# Editing a minibinder against a plant RING domain

Our target is a RING-type domain-containing protein from flowering plants (Mesangiospermae): MLLSVFLALFLPCAGKGLSAAELSKLPEVAAKELPMGNECAVCLDDIEPEQIARRIPVCNHGFHIECADRWLAKHPFCPVCRGKIDRERLVVDPDGGDGEDSPV

Our starting design is an 80-residue minibinder: DPLDLDEFYREFRQYVPGISEEEFRRMVDRMLNSSDPGANMKMLEYLKNKYGVDEDKLFDIMEIFIRIKRRYKRLRRLQQ

Modelled complex:
Amino acid sequence: MLLSVFLALFLPCAGKGLSAAELSKLPEVAAKELPMGNECAVCLDDIEPEQIARRIPVCNHGFHIECADRWLAKHPFCPVCRGKIDRERLVVDPDGGDGEDSPV
Amino acid sequence: DPLDLDEFYREFRQYVPGISEEEFRRMVDRMLNSSDPGANMKMLEYLKNKYGVDEDKLFDIMEIFIRIKRRYKRLRRLQQ
Repeated sequence: MLLSVFLALFLPCAGKGLSAAELSKLPEVAAKELPMGNECAVCLDDIEPEQIARRIPVCNHGFHIECADRWLAKHPFCPVCRGKIDRERLVVDPDGGDGEDSPV
Repeated sequence: DPLDLDEFYREFRQYVPGISEEEFRRMVDRMLNSSDPGANMKMLEYLKNKYGVDEDKLFDIMEIFIRIKRRYKRLRRLQQ
């Protein structure tokens, strides 16, 4: 019946943007560690250096957590470089032992 | 105008042809003075709904706003 298609409430949104579960899988780093700088293109304000920011894996652009989540929930593309977010890579990531092990 | 919004408006209206300069300037004022981190997203959705702006053009609009904000921050820094 419609219970199995109850996700239809989310189909239009899921077809465009990332789900909450997918958003939570994006890398979170201190803004001072962002390779592309600490300016959030979504709200147009700087991210405090010690504040945790959301980083886009492919292009390394970063944003406030809330800003990234709002944008990516509707537009699965980096707000700066227009690179599409690869949902399949979100499942595998984030760092083949770098963040866990401490070596690199 | 210290931000030279005439230049930005001429560029902006290429992506939003029906917008008046007065409305554009109100948008910029809201962008620069809003404490709501979602304000720019709401503005982009407004442009999409009212003016039929394509998704690709939203990125170009964001780039214009980024450049306006950078100039604003530079001007503020020079005042210090």

Let's look at the site. The target offers a nonpolar surface made of V42, L44, W71, F77 and P79. Around it lie charged side chains: the acidic E39, D45, D46 and E66, and the basic R70, K74 and R82. The binder meets this surface mainly with its third and fourth helices, placing M41, F59 and M62 against the target's W71.

None of these binders has been made or tested, so every structure and binding effect here is a prediction. A script chooses the edits, and we compare each mutant with the baseline, the best design up to that point.

## N40H/K48E

We begin with two edits in the binder's third helix, N40H/K48E, and predicted binding is improved. The original asparagine hydrogen-bonds to the backbone of target C43 and touches L44. Histidine bonds to the backbone of target V42 instead, and its ring lies along V42, C43 and L44.

At binder position 48, lysine has no lasting contact, while glutamate just reaches the target's K74 and H75. Broader loop coverage and better charge matching are both plausible benefits, but we cannot divide the credit. Both edits enter the baseline.

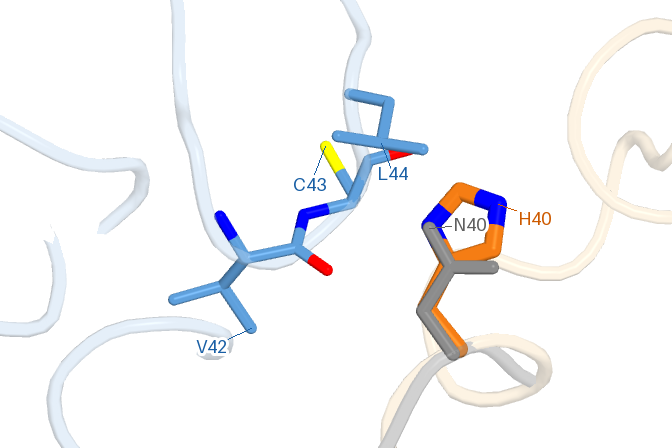
N40H beside target V42, C43 and L44, with the old side chain gray, the new one orange and target residues blue. The close-ups each come from a single predicted structure, whose polar contacts are dashed; the description keeps to bonds found in a majority of the models.

## H40V/E45W

The mutant H40V/E45W is a poorer predicted binder. Valine has no side-chain group that can hydrogen-bond to target V42, and it touches only L44. Tryptophan rests against target K74, but gives up the salt bridge that glutamate makes there. The bridge from binder E63 to target R82 also disappears. Either edit could be responsible, and we keep neither.

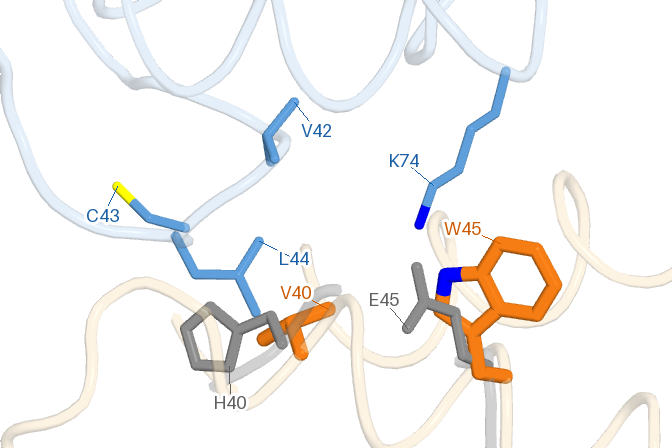
H40V/E45W with target V42, C43, L44 and K74.

## E48L

With E48L, predicted binding is weaker. The glutamate only grazes target K74 and H75, but leucine makes no persistent contact at all, and binder E55 stops leaning on target H75. A negative charge near a lysine may help even without close contact, so the glutamate stays.

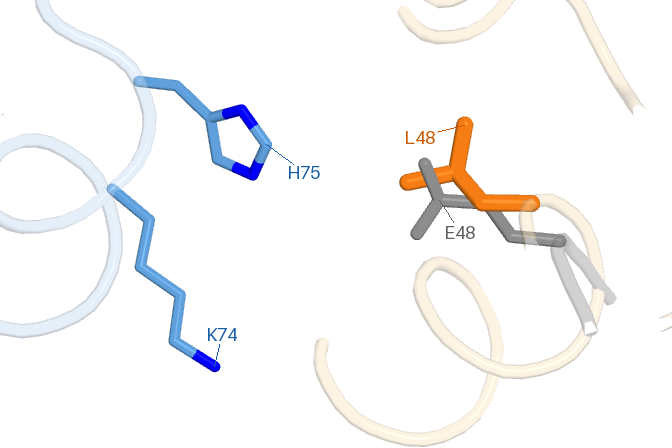
E48L near target K74 and H75.

## E45Y

E45Y is computed to be unfavorable. Like tryptophan before it, tyrosine lies against target K74 in place of a salt bridge, and again binder E63 loses target R82. This time the edit is alone, so we can infer that an aromatic ring is a poor substitute for the acid here. We retain binder E45.

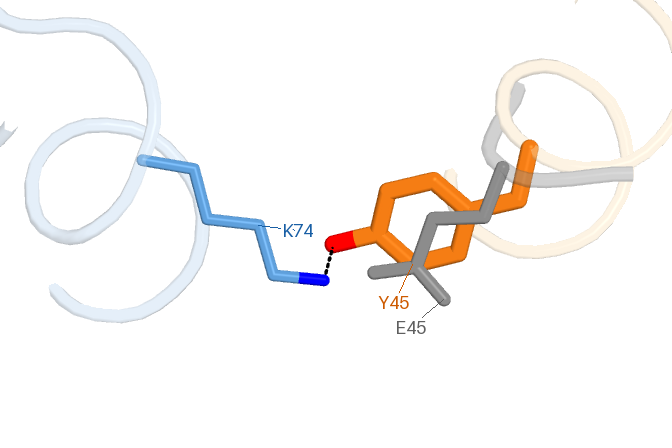
E45Y next to target K74.

## M62Y

Now to the binder's fourth helix, where M62Y leaves predicted binding greatly reduced. The baseline's methionine nestles against target W71 and P79. With tyrosine, the complex cannot be modelled reliably, so we have no new contacts to read. Perhaps a rigid ring cannot fit where a flexible chain does. The methionine remains.

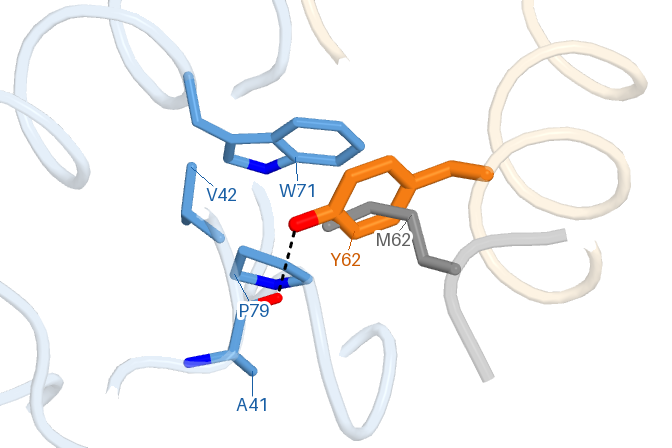
M62Y with target A41, V42, W71 and P79.

## P37R

P37R, in a binder loop, gives a better predicted binder. Proline only brushes target C43. Arginine stretches along the target's C43, H64, E66 and C67 and forms a salt bridge with E66. Its long chain and charged tip seem well suited to a surface that proline is too short to reach. Elsewhere, binder E48 now bridges to target K74. We carry this edit forward.

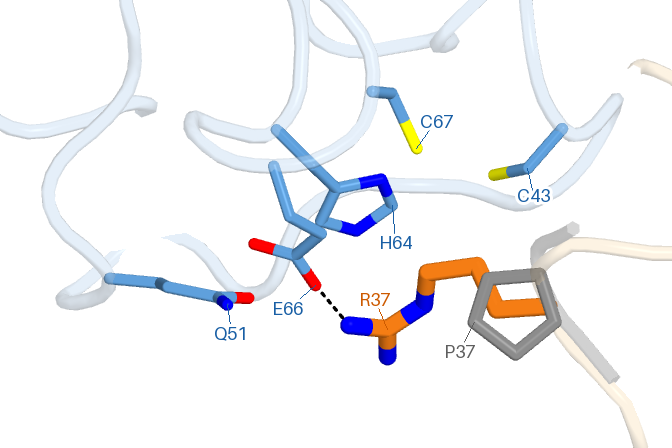
P37R with target C43, Q51, H64, E66 and C67.

## M62F

For M62F, predicted binding is much weaker. Phenylalanine touches the same target residues as methionine, W71 and P79, so the contacts alone don't explain the loss. Notice, though, that this ring has no hydroxyl. Taken with tyrosine, it suggests that the trouble is aromatic bulk or stiffness. The baseline is unchanged.

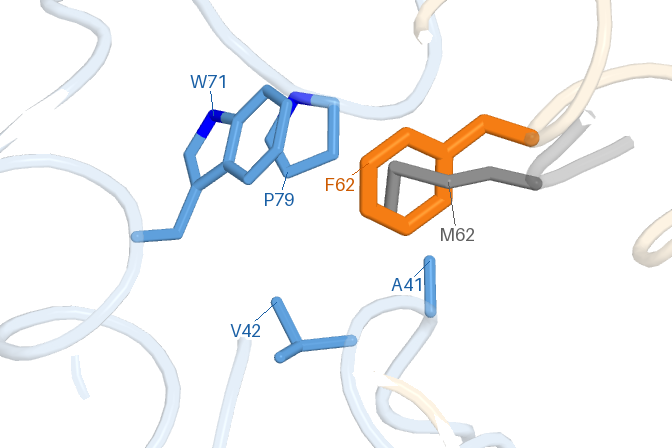
M62F with target A41, V42, W71 and P79.

## E55L

Predicted binding is stronger with E55L. Glutamate hydrogen-bonds to target H75 and sits against H75 and F77. Leucine gives up that bond, keeps both neighbors and adds target W71. Surrounded by rings, a nonpolar side chain probably gains more from burial than the acid gains from its hydrogen bond. Leucine joins the baseline.

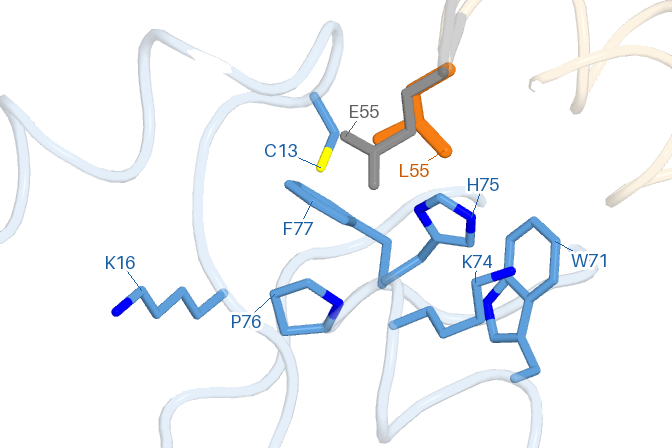
E55L with target residues including W71, K74, H75 and F77.

## K42N

The edit K42N is computed to be favorable. The binder's lysine makes only glancing contact with target R70, and the two carry the same charge. Asparagine is neutral and hydrogen-bonds to that arginine. A likely repulsion has been exchanged for a polar partnership, and we adopt the edit.

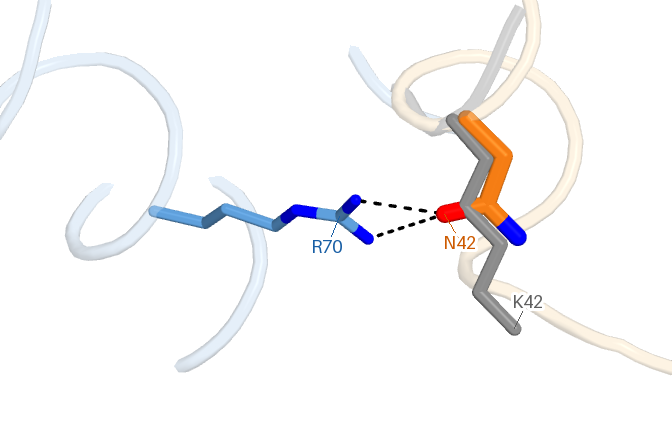
K42N beside target R70.

## F65I

F65I yields a poorer predicted binder. Both side chains hardly reach target L44. Elsewhere, binder K73 gains a hydrogen bond to the backbone of target L44, while binder H40 loses touch with target C43. These shifts offer no clear explanation, though the phenylalanine might help support the binder's own helices. We leave it in place.

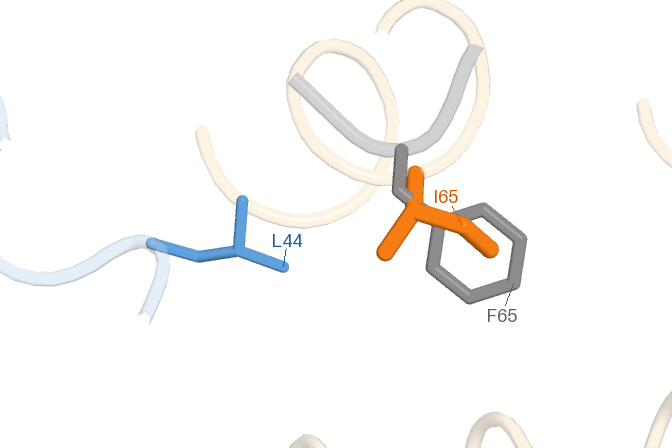
F65I near target L44.

## I66R

With I66R, predicted binding is essentially unchanged. Isoleucine sits against target A41, whereas arginine lies along target E39 and L44 without forming a salt bridge. Meanwhile, the bridges from binder K73 to target E39 and from binder E63 to target R82 are lost. Gains and losses may simply cancel, and the baseline keeps isoleucine.

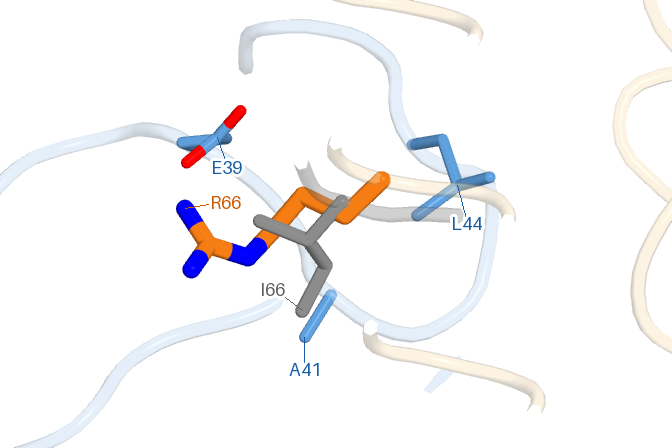
I66R with target E39, A41 and L44.

## F59V

Predicted binding is sharply reduced by F59V. The binder's phenylalanine spans target W71, F77, P79 and R82, while the smaller valine reaches only W71 and R82.

There is some rearrangement: binder D56 forms a salt bridge and a backbone hydrogen bond with target R82, binder E63 lets go of that arginine, and binder M62 picks up target V42. Apparently, none of this makes up for the missing ring. We discard the mutant.

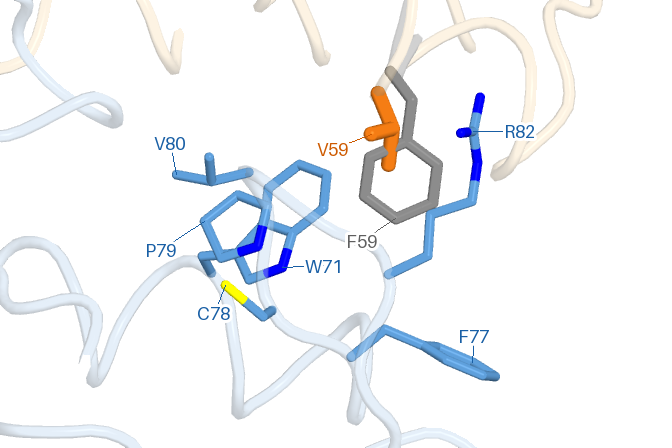
F59V with target residues including W71, F77, P79 and R82.

## F59K

F59K is a far poorer predicted binder. Lysine reaches target F77 and R82 but misses W71 and P79, and binder L55 also comes away from W71. The edit puts a positive charge on a largely nonpolar patch beside an arginine. Since neither a small nonpolar chain nor a long charged one replaces phenylalanine, its broad, flat face seems to be what matters. It stays.

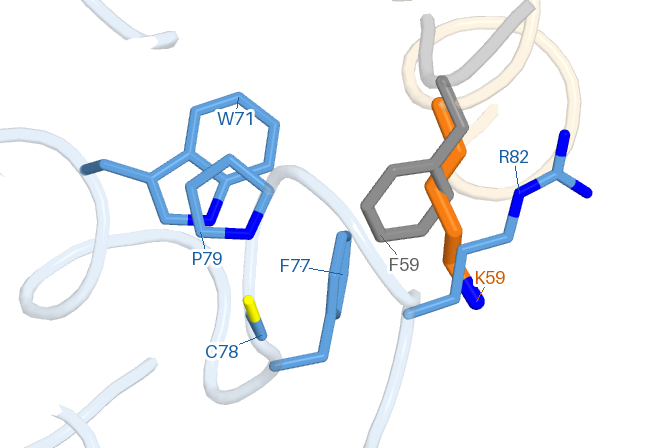
F59K with target W71, F77, C78, P79 and R82.

## L58F

One position earlier, L58F is computed to be strongly unfavorable. Leucine lightly touches target H75, while phenylalanine settles against target W71, and binder E48 loses its salt bridge to target K74. A new aromatic contact sounds attractive, but the ring may crowd a region that other binder side chains already fill. We keep leucine.

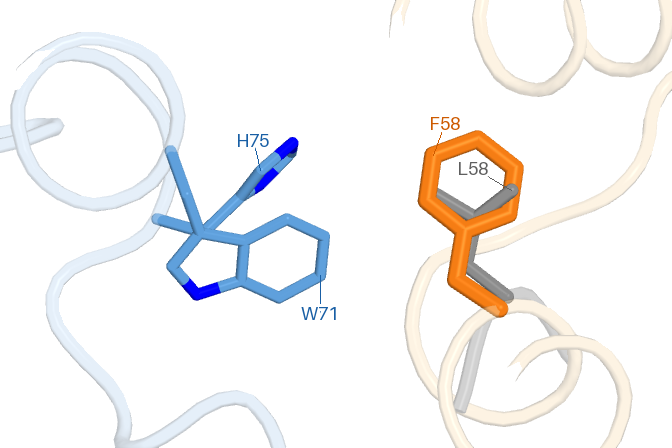
L58F with target W71 and H75.

## L55K

When we make L55K, predicted binding is far weaker. Of leucine's target partners, W71, H75 and F77, lysine retains only H75. Both charged residues seen here fare worse than leucine, which supports the idea that this spot prefers nonpolar burial. Leucine remains in the baseline.

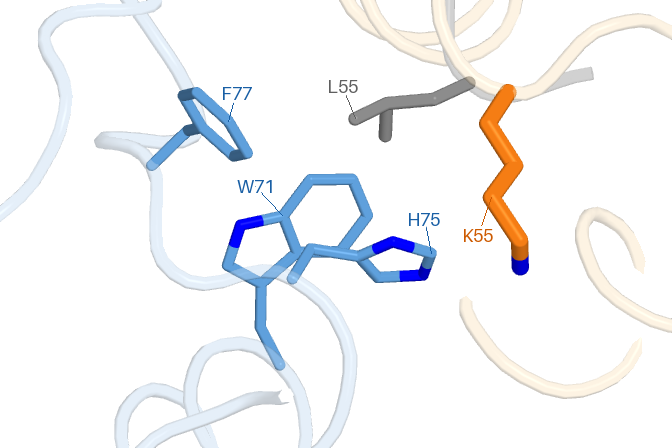
L55K with target W71, H75 and F77.

## D56E

D56E leaves predicted binding about the same. Aspartate only skims target R82, while the longer glutamate forms a salt bridge with it, and binder I66 gains contact with target L44. Binder D60 and E63 already pair with R82, so another acid may have little to add. We do not take up this edit.

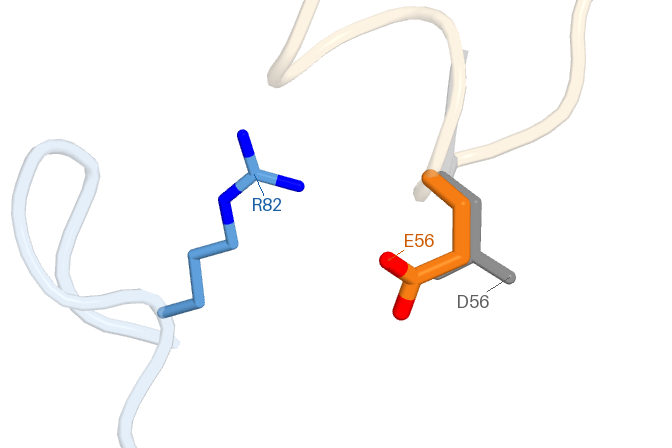
D56E beside target R82.

## The resulting design

The best design overall carries P37R/N40H/K42N/K48E/E55L: DPLDLDEFYREFRQYVPGISEEEFRRMVDRMLNSSDRGAHMNMLEYLENKYGVDLDKLFDIMEIFIRIKRRYKRLRRLQQ

It is a far better predicted binder than the starting design, and its interface is modelled with confidence.

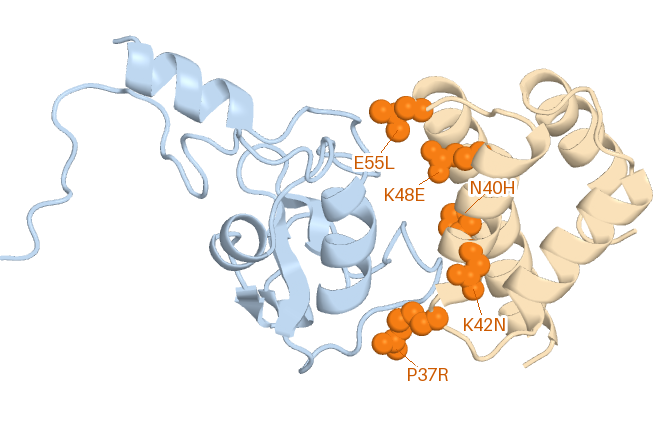
The whole final complex, with the target pale blue, the binder pale orange and the side chains that differ from the start as orange spheres.

## What this target wants

The predictions favor a closely fitted nonpolar center around target W71, F77 and P79. On the binder, that means leucine at 55, a broad aromatic ring at 59 and flexible methionine at 62, with leucine beside them at 58. Binder M41 also covers target W71, though it is never varied here.

Around that center, they favor polar partners matched to the target. Binder H40 bonds to the backbone of target V42, binder R37 reaches target E66, and binder N42 bonds to target R70. The binder's E45 and E48 pair with target K74, and its D60 and E63 with target R82. The binder's own K69, R70 and K73 face the target's acidic loop, although their contributions are not examined separately.

What should we avoid? The predictions disfavor aromatic rings at binder positions 45, 58 and 62, lysine at 55 or 59, and smaller side chains such as valine at 59 or isoleucine at 65. They also disfavor trading the acid at 48 for leucine. The modelled gains come from matching shape and charge to each part of the site, and an extra contact alone does not guarantee one.